Mutating a nanobody against a Hyphomicrobiales lipoprotein

Target lipoprotein, possibly a single domain of it: MIRTPLLLCAAAMTLAGCQTPAPQSVLDSQRPPSSSVKRENVDALRGTIKPGYFVKAEISSVVLLDPEKQVYAYCTRTTERANPNWSYIDLTLKQNMIMGVSKNDYRCRDERLRYYDFPELRNMKY

Starting nanobody: DVQLVESGGGLVQPGGSLRLSCAASESNFIYYYMAWYRQGPGEQRELVAVISTSGRTNYADSVKGRFTISRDNAKNMVYLLMSNLRPEDTAVYYCNRLPFDPWGQGTQVTVSS

Modelled complex:
């Protein structure tokens, strides 16, 4: 009998790995990304990704991960000419600033998470 | 290609202070959302502090109140002033842009009694 802890995983997990499905309460907290969240994401990338690099770009709803610490999260997913598969980035926000970035896409692939077109990222300019 | 060079690490006693520097070679530095990360022995790399293009800052809870990130856009520099250092702050410290780029060599900070 294997019991998976409810908390976010440490490096060592059981058969299910480090990937525990988000509680329904987190998914119920979904809100569409605000213009300020989208702008913050574009501003964080503007110096590092050349215009026109992404073929598709989408941004998820924002969720409240930790009500006590007021930690929010969202995802982006993108494609590029050389790779048509979605690449996901998981981002956490605290006090309206990006405070965590991860390529671990488990949370971002949850089918209950809504995605929206992100033309501001796809069409970003310097 | 971006070249970021970390420096300023060393051996320091608990309670001491150290200032890390990150030199960027690119003229586009003012557009970069910059961060410091650290990786202790056997640990995953963790984000420690972030500074936006406009100078807004935020910190991991473990260092809030002890560390200060700052930038000097005229010199293409980012700094991490670390105060009241503890043995658990021992790590290789890296600067990087948000989001991900190739990692540099980092600079070792060792806090030892």
């Amino acid at each position: 009998m294997i019991r998976t802890p409810l908390l976010l995983c440490a490096a060592a997990m059981t058969l299910a790995g480090c990937q525990t499905p988000a509680p329904q309460s987190v998914l119920d907290s979904q809100r569409p990304p605000s213009s300020s969240v989208k702008r913050e994401n574009v501003d964080a990338l503007r110096g590092t990704i050349k215009p026109g690099y992404f073929v598709k770009a989408e941004i998820s709803s924002v969720v409240l991960l930790d009500p006590e610490k007021q930690v929010y999260a969202y995802c982006t997913r993108t494609t590029e000419r050389a790779n048509p598969n979605w690449s996901y980035i998981d981002l956490t926000l605290k006090q309206n600033m990006i405070m965590g970035v991860s390529k671990n896409d488990y949370r971002c692939r949850d089918e209950r998470l809504r995605y929206y077109d992100f033309p501001e990222l796809r069409n970003m300019k310097y | 290609d971006v070249q970021l060079v970390e420096s300023g690490g060393g051996l320091v006693q608990p309670g001491g202070s150290l200032r890390l520097s990150c030199a960027a070679s690119e003229s586009n530095f003012i557009y970069y959302y910059m961060a410091w990360y650290r990786q202790g022995p056997g640990e995953q790399r963790e984000l420690v502090a972030v500074i936006s293009t406009s100078g807004r800052t935020n910190y991991a809870d473990s260092v809030k109140g002890r560390f200060t990130i700052s930038r000097d856009n005229a010199k293409n520099m980012v700094y991490l002033l670390m105060s009241n250092l503890r043995p658990e702050d021992t790590a290789v410290y890296y600067c990087n842009r948000l989001p991900f780029d190739p990692w540099g060599q980092g600079t070792q900070v060792t806090v030892s009694s």

Both chains are numbered sequentially, without antibody numbering. The target's site combines a helix bearing Glu40, Asp43, Ala44 and Leu45, the loop that follows, and strands bearing Lys94, Met97, Ile98, Met99 and Val101. The binder's CDR1 and CDR2 loops approach the helix and target Met97, while CDR3 lies near target Leu45 and Val101. Every structure and binding outcome here is computed, and none is measured.

Mutations are always in the binder. Each mutant is built on the best design so far and compared with it, and only improvements are carried forward.

Problem. Binder Ser52 in CDR2 grazes target Met97. Is S52T predicted to be a help, a hindrance or neither?

Solution. A hindrance: predicted binding falls, and the model cannot place the mutant reliably. So faint an original contact does not explain why an added methyl group matters.

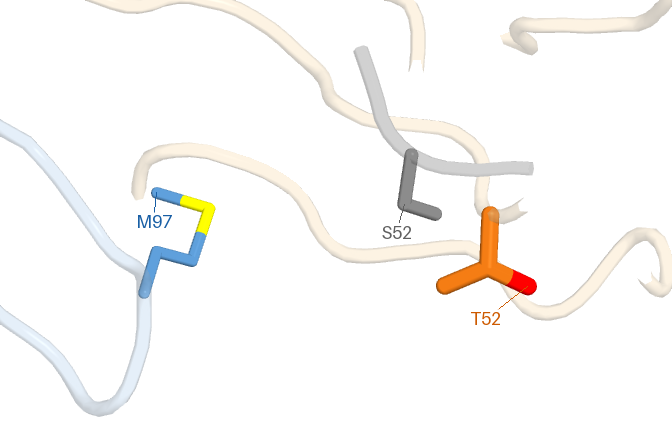
S52T beside target Met97, with the old side chain gray, the new one orange and target residues blue. Dashes in these pictures mark polar contacts in a single prediction; some don't hold up in repeat predictions, and the text doesn't count them.

Problem. Binder Asn28 has no stable contact, Pro99 rests on target Leu45, and Asp101 brushes target Thr48. Does N28I+P99L+D101F make the modelled binding better?

Solution. Yes, predicted binding goes up, and all three mutations are kept. Binder Leu99 meets target Ala44, Leu45 and Val101, and binder Phe101 lies against target Val101 and Lys103. Ile28 finds no steady partner. Larger hydrophobic CDR3 side chains probably cover this nonpolar patch better, though no single mutation can take the credit.

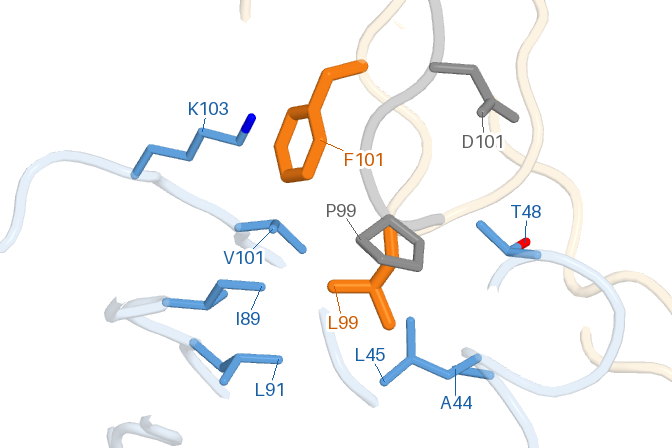
P99L and D101F among target Ala44, Leu45, Ile89, Leu91, Val101 and Lys103.

Problem. Binder Tyr33 hydrogen-bonds to target Glu40 and lies along the helix. Binder Asn58 hydrogen-bonds to target Gln95 and the Lys94 backbone, and binder Phe101 covers target Val101 and Lys103. Does Y33Q+N58K+F101I enhance predicted binding?

Solution. No, it greatly reduces predicted binding, leaving no dependable pose. Two aromatic rings go, and lysine brings positive charge near target Lys94. Any of these could contribute.

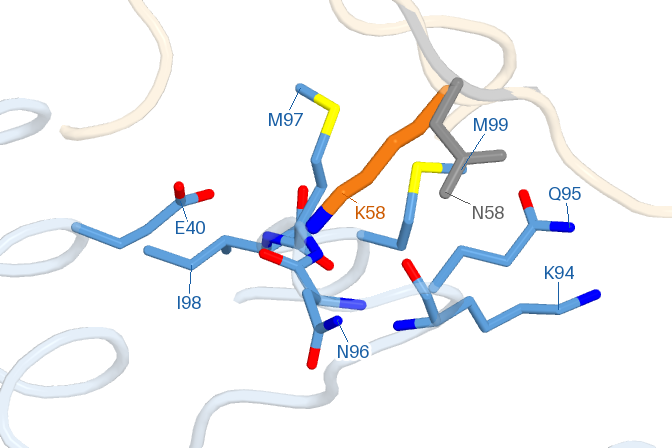
N58K laid onto the earlier design's pose, near target Lys94, Gln95, Met97 and Met99.

Problem. Binder Val50, Arg56 and, faintly, Thr57 touch target Met97, and Arg56 forms a salt bridge with target Glu40. Compared with the best design so far, does V50F+R56F+T57M improve computed binding?

Solution. No, computed binding declines steeply, and the mutant's placement is uncertain. Phenylalanine cannot form the salt bridge, and the added bulk may crowd target Met97.

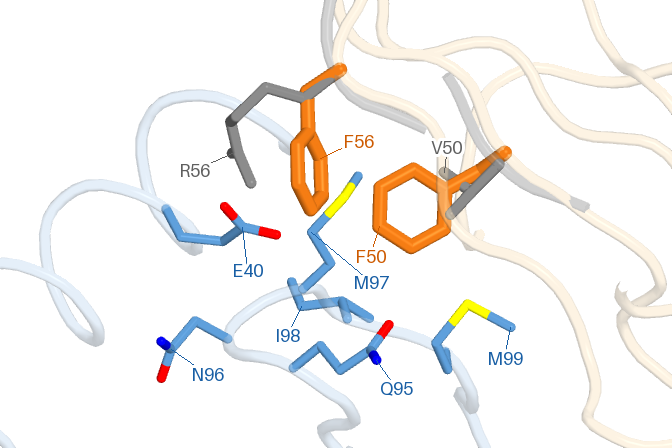
R56F and V50F laid onto the earlier design's pose, near target Glu40, Met97 and Met99.

Problem. Binder Tyr33 bonds to target Glu40, and binder Val50 contacts target Met97. What is the predicted verdict on Y33F+V50I: help, hindrance or neither?

Solution. A large predicted hindrance, with no trustworthy pose. Phenylalanine keeps the ring but lacks the hydroxyl, suggesting that the hydrogen bond matters. The larger Ile50 could also be responsible.

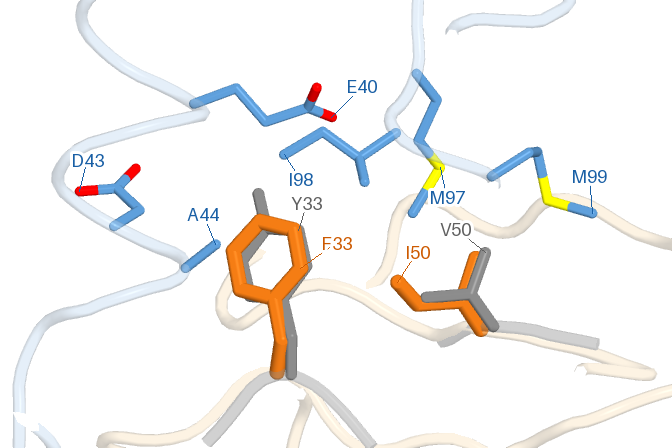
Y33F and V50I with target Glu40, Asp43, Ala44 and Met97.

Problem. Binder Tyr33 lies over target Glu40, Asp43 and Ala44, while binder Ser52 just reaches target Met97. Is Y33L+S52Q expected to bind better?

Solution. No, it is expected to bind far worse. Gln52 settles against target Met97, but Leu33 only skims the target, and binder Arg56 loses its salt bridge. Leaving target Glu40 without either polar partner probably outweighs the new contacts, including a hydrogen bond from binder Arg97 to target Thr48.

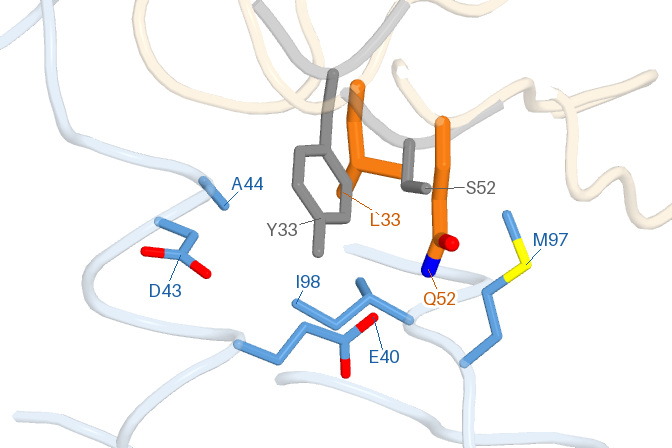
Y33L and S52Q near target Glu40, Ala44, Met97 and Ile98.

Problem. Binder Arg56 pairs with target Glu40 and leans on target Met97. Does R56P enhance modelled binding?

Solution. No, it sharply reduces modelled binding. Pro56 hardly reaches target Met97, and the hydrogen bonds from binder Tyr33 to target Glu40 and binder Asn58 to target Gln95 vanish along with the salt bridge. This single mutation shows that the position matters, although proline may distort the loop as well as removing the charge.

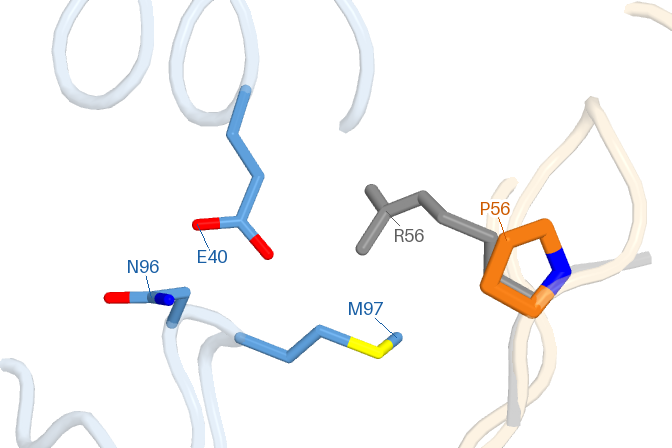
R56P beside target Glu40, Asn96 and Met97.

Problem. Binder Tyr31 grazes target Arg46, Tyr33 bonds to target Glu40, and binder Leu98 contacts target Ile98. Against the best design so far, does Y31G+Y33L+L98A improve predicted binding?

Solution. No, predicted binding declines severely, and no convincing pose emerges. Every side chain shrinks, probably sacrificing packing as well as the hydrogen bond.

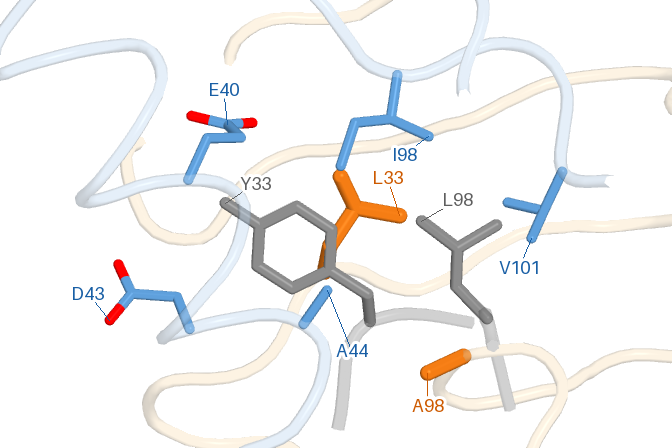
Y33L and L98A near target Glu40, Ala44, Ile98 and Val101.

Problem. Binder Ser52 brushes target Met97, and binder Leu99 sits on target Ala44, Leu45 and Val101. Does the model make S52T+L99P a help, a hindrance or neither?

Solution. A major hindrance in the model, which finds no reliable pose. Restoring proline plausibly gives up leucine's hydrophobic reach, but S52T also fared poorly alone, so the cause is unresolved.

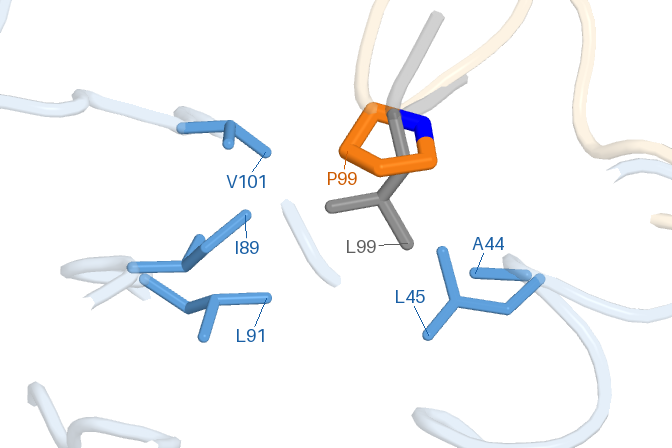
L99P among target Ala44, Leu45, Leu91 and Val101.

Problem. Binder Tyr31 in CDR1 makes only slight contact with target Arg46. Does Y31V make predicted binding better?

Solution. Yes, predicted binding goes up greatly, and Y31V is kept. Val31 has no stable contact itself. Elsewhere, binder Leu99 gains target Leu91, while binder Val50 leaves target Met97. The smaller residue may let the nanobody seat differently, but the contacts do not fully explain the gain.

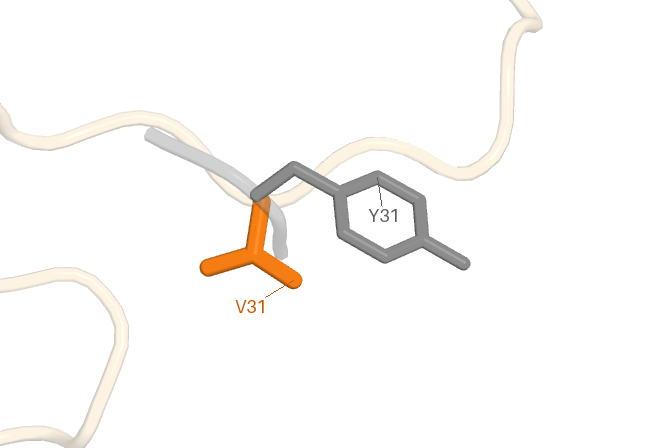
Y31V, with no target residue close enough to be drawn.

Problem. Binder Thr53 rests on target Asp43, and binder Phe101 now spans target Ile89, Val101 and Lys103. Does T53S+F101D enhance computed binding?

Solution. No, it reduces computed binding substantially. Ser53 only skims target Asp43, and binder Asp101 holds no steady contact, despite the chance of pairing with target Lys103. The likelier cost is losing the ring, since a short, charged side chain suits a hydrophobic patch poorly.

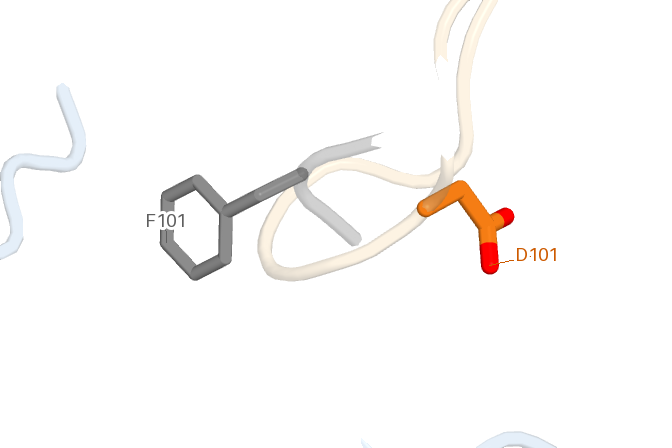
F101D, with the old binder laid onto the new pose and no target residue close enough to be drawn.

Problem. Binder Thr57 grazes target Met97, and binder Arg97 grazes target Gly47 and Thr48. Relative to the best design so far, does T57S+R97L improve expected binding?

Solution. No, expected binding declines heavily. Ser57 keeps its faint contact and binder Leu97 lies against target Thr48. However, binder Leu99 loses target Leu91, and binder Phe101 loses target Ile89. CDR3 may shift off the hydrophobic patch, at a cost that new contacts elsewhere do not repay.

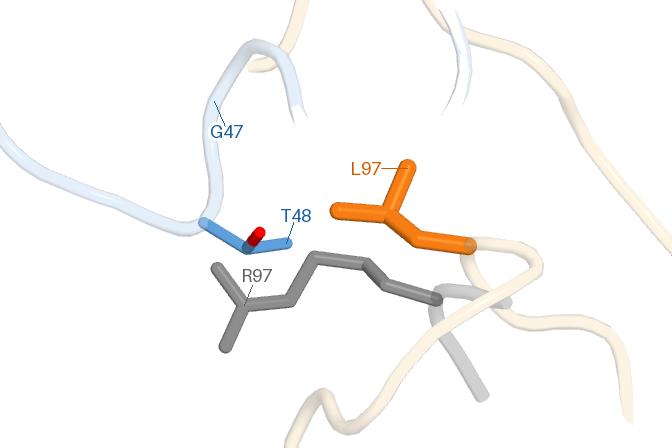
R97L beside target Gly47 and Thr48.

Problem. Binder Arg56 forms its salt bridge with target Glu40, while binder Thr57 and Tyr59 brush target Met97 and Met99, respectively. Is R56Y+T57V+Y59E a predicted help, hindrance or neither?

Solution. A severe predicted hindrance, and the pose is uncertain. Tyrosine can donate a hydrogen bond but lacks arginine's charge. That fits the earlier replacements of Arg56, though the other mutations may contribute.

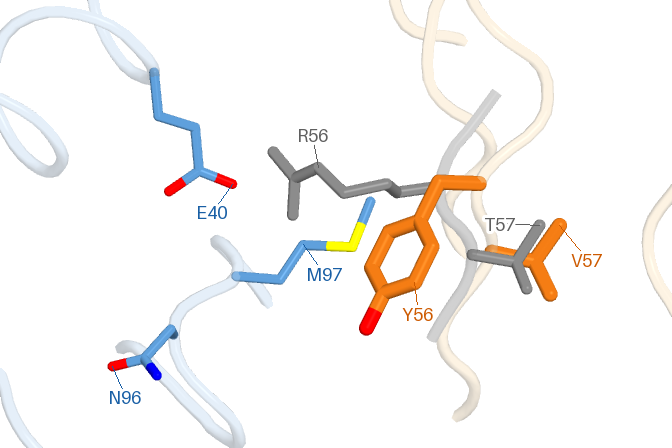
R56Y and T57V near target Glu40, Asn96 and Met97.

Problem. Binder Ser52 lightly touches target Met97, and binder Thr53 contacts target Asp43. Is S52T+T53S modelled to bind better?

Solution. Yes, modelled binding goes up, and both mutations are kept. Thr52 grazes target Glu40 and Met97, Ser53 has no steady contact, and binder Val31 now meets target Arg46. These small changes do not clearly explain the gain. Both mutations appeared in poorer mutants, and S52T hurt the starting design alone, so its effect seems to depend on the surrounding residues.

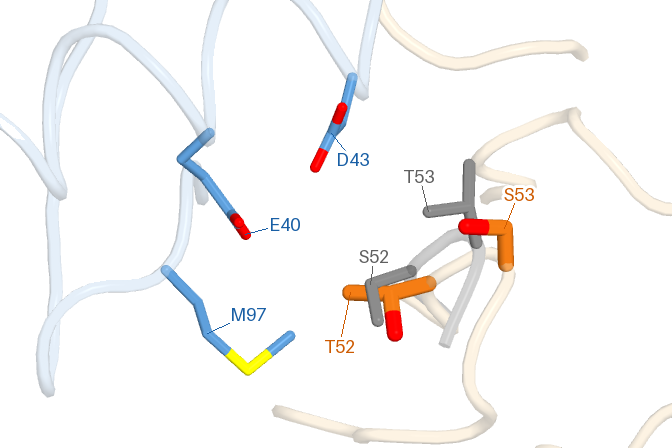
S52T and T53S near target Glu40, Asp43 and Met97.

Problem. Binder Thr52 sits just within reach of target Glu40 and Met97. Does T52R enhance predicted binding?

Solution. No, it reduces predicted binding by a wide margin. Arg52 forms salt bridges with target Glu40 and Asp43, but binder Arg56 loses its own, and CDR1 contacts around target Arg46 and Gly47 rearrange. The new arginine apparently competes with the existing one, so attractive charge pairs need not improve the whole interface.

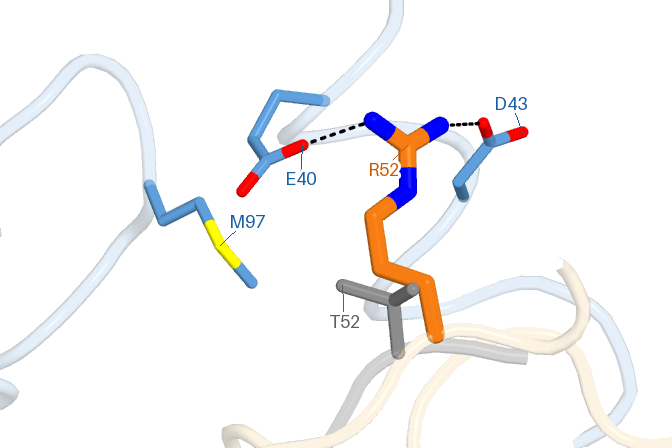
T52R with target Glu40, Asp43 and Met97.

Problem. Binder Val31 contacts target Arg46, and binder Tyr33 both bonds to and lies against target Glu40. Compared with the best design so far, does V31Q+Y33H improve computed binding?

Solution. No, computed binding declines greatly. His33 keeps the hydrogen bond but loses the packing against target Glu40, and Gln31 makes only glancing contacts. Binder Leu98 loses target Val101, and binder Phe101 loses target Ile89. Keeping the hydrogen bond is apparently not enough, though either mutation could cause the loosening.

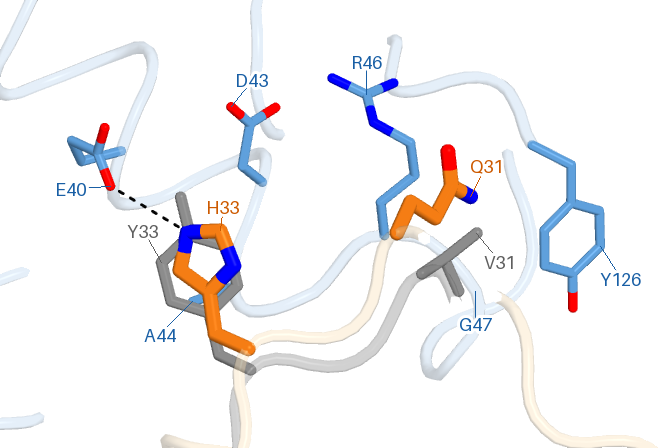
Y33H and V31Q near target Glu40, Asp43, Ala44, Arg46 and Gly47.

Problem. Binder Val31 rests on target Arg46, and binder Phe101 covers target Ile89, Val101 and Lys103. Is V31Y+F101A expected to help, hinder or do neither?

Solution. It is expected to hinder. Tyr31 contacts target Arg46 and Tyr126, while binder Ala101 has no stable partner and binder Leu99 loses target Leu91. Binder Phe100 takes over the vacated patch, which may cushion the loss.

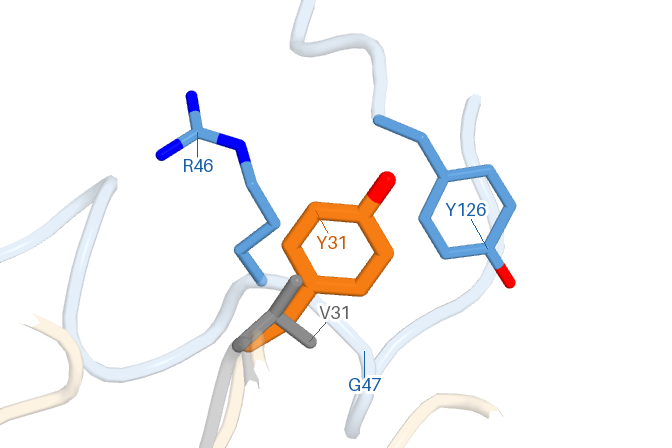
V31Y near target Arg46, Gly47 and Tyr126.

The best design overall carries N28I+Y31V+S52T+T53S+P99L+D101F. It is predicted to bind far better than the starting nanobody, with a confidently modelled interface.

Final nanobody: DVQLVESGGGLVQPGGSLRLSCAASESIFIVYYMAWYRQGPGEQRELVAVITSSGRTNYADSVKGRFTISRDNAKNMVYLLMSNLRPEDTAVYYCNRLLFFPWGQGTQVTVSS

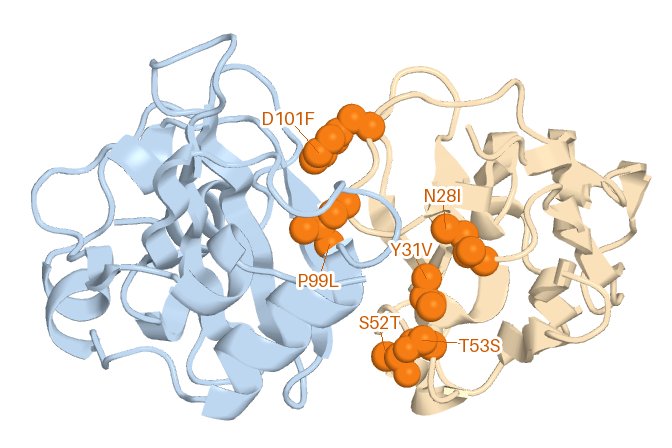
The whole final complex, with the target pale blue, the binder pale orange and side chains that differ from the start as orange spheres.

The predictions favor a polar anchor beside a hydrophobic patch. Target Glu40 is best served by binder Arg56, supplying positive charge, and Tyr33, supplying a hydroxyl and a ring along the helix. Every mutant replacing either fares far worse, although Tyr33 is never changed alone. Binder Asn58 adds hydrogen bonds to target Gln95 and the Lys94 backbone, and binder Asp61 pairs with that lysine.

In CDR3, the predictions favor sizable hydrophobic side chains. Binder Leu98 covers target Ile98 and Val101, binder Leu99 reaches target Leu45 and Leu91, and binder Phe101 spans target Ile89, Val101 and Lys103. At the binder's edges, they favor compact valine over tyrosine at position 31, and threonine at 52 together with serine at 53. They disfavor a competing arginine at 52, proline at 56, and combinations that add bulk at 50 or pull CDR3 off its hydrophobic patch.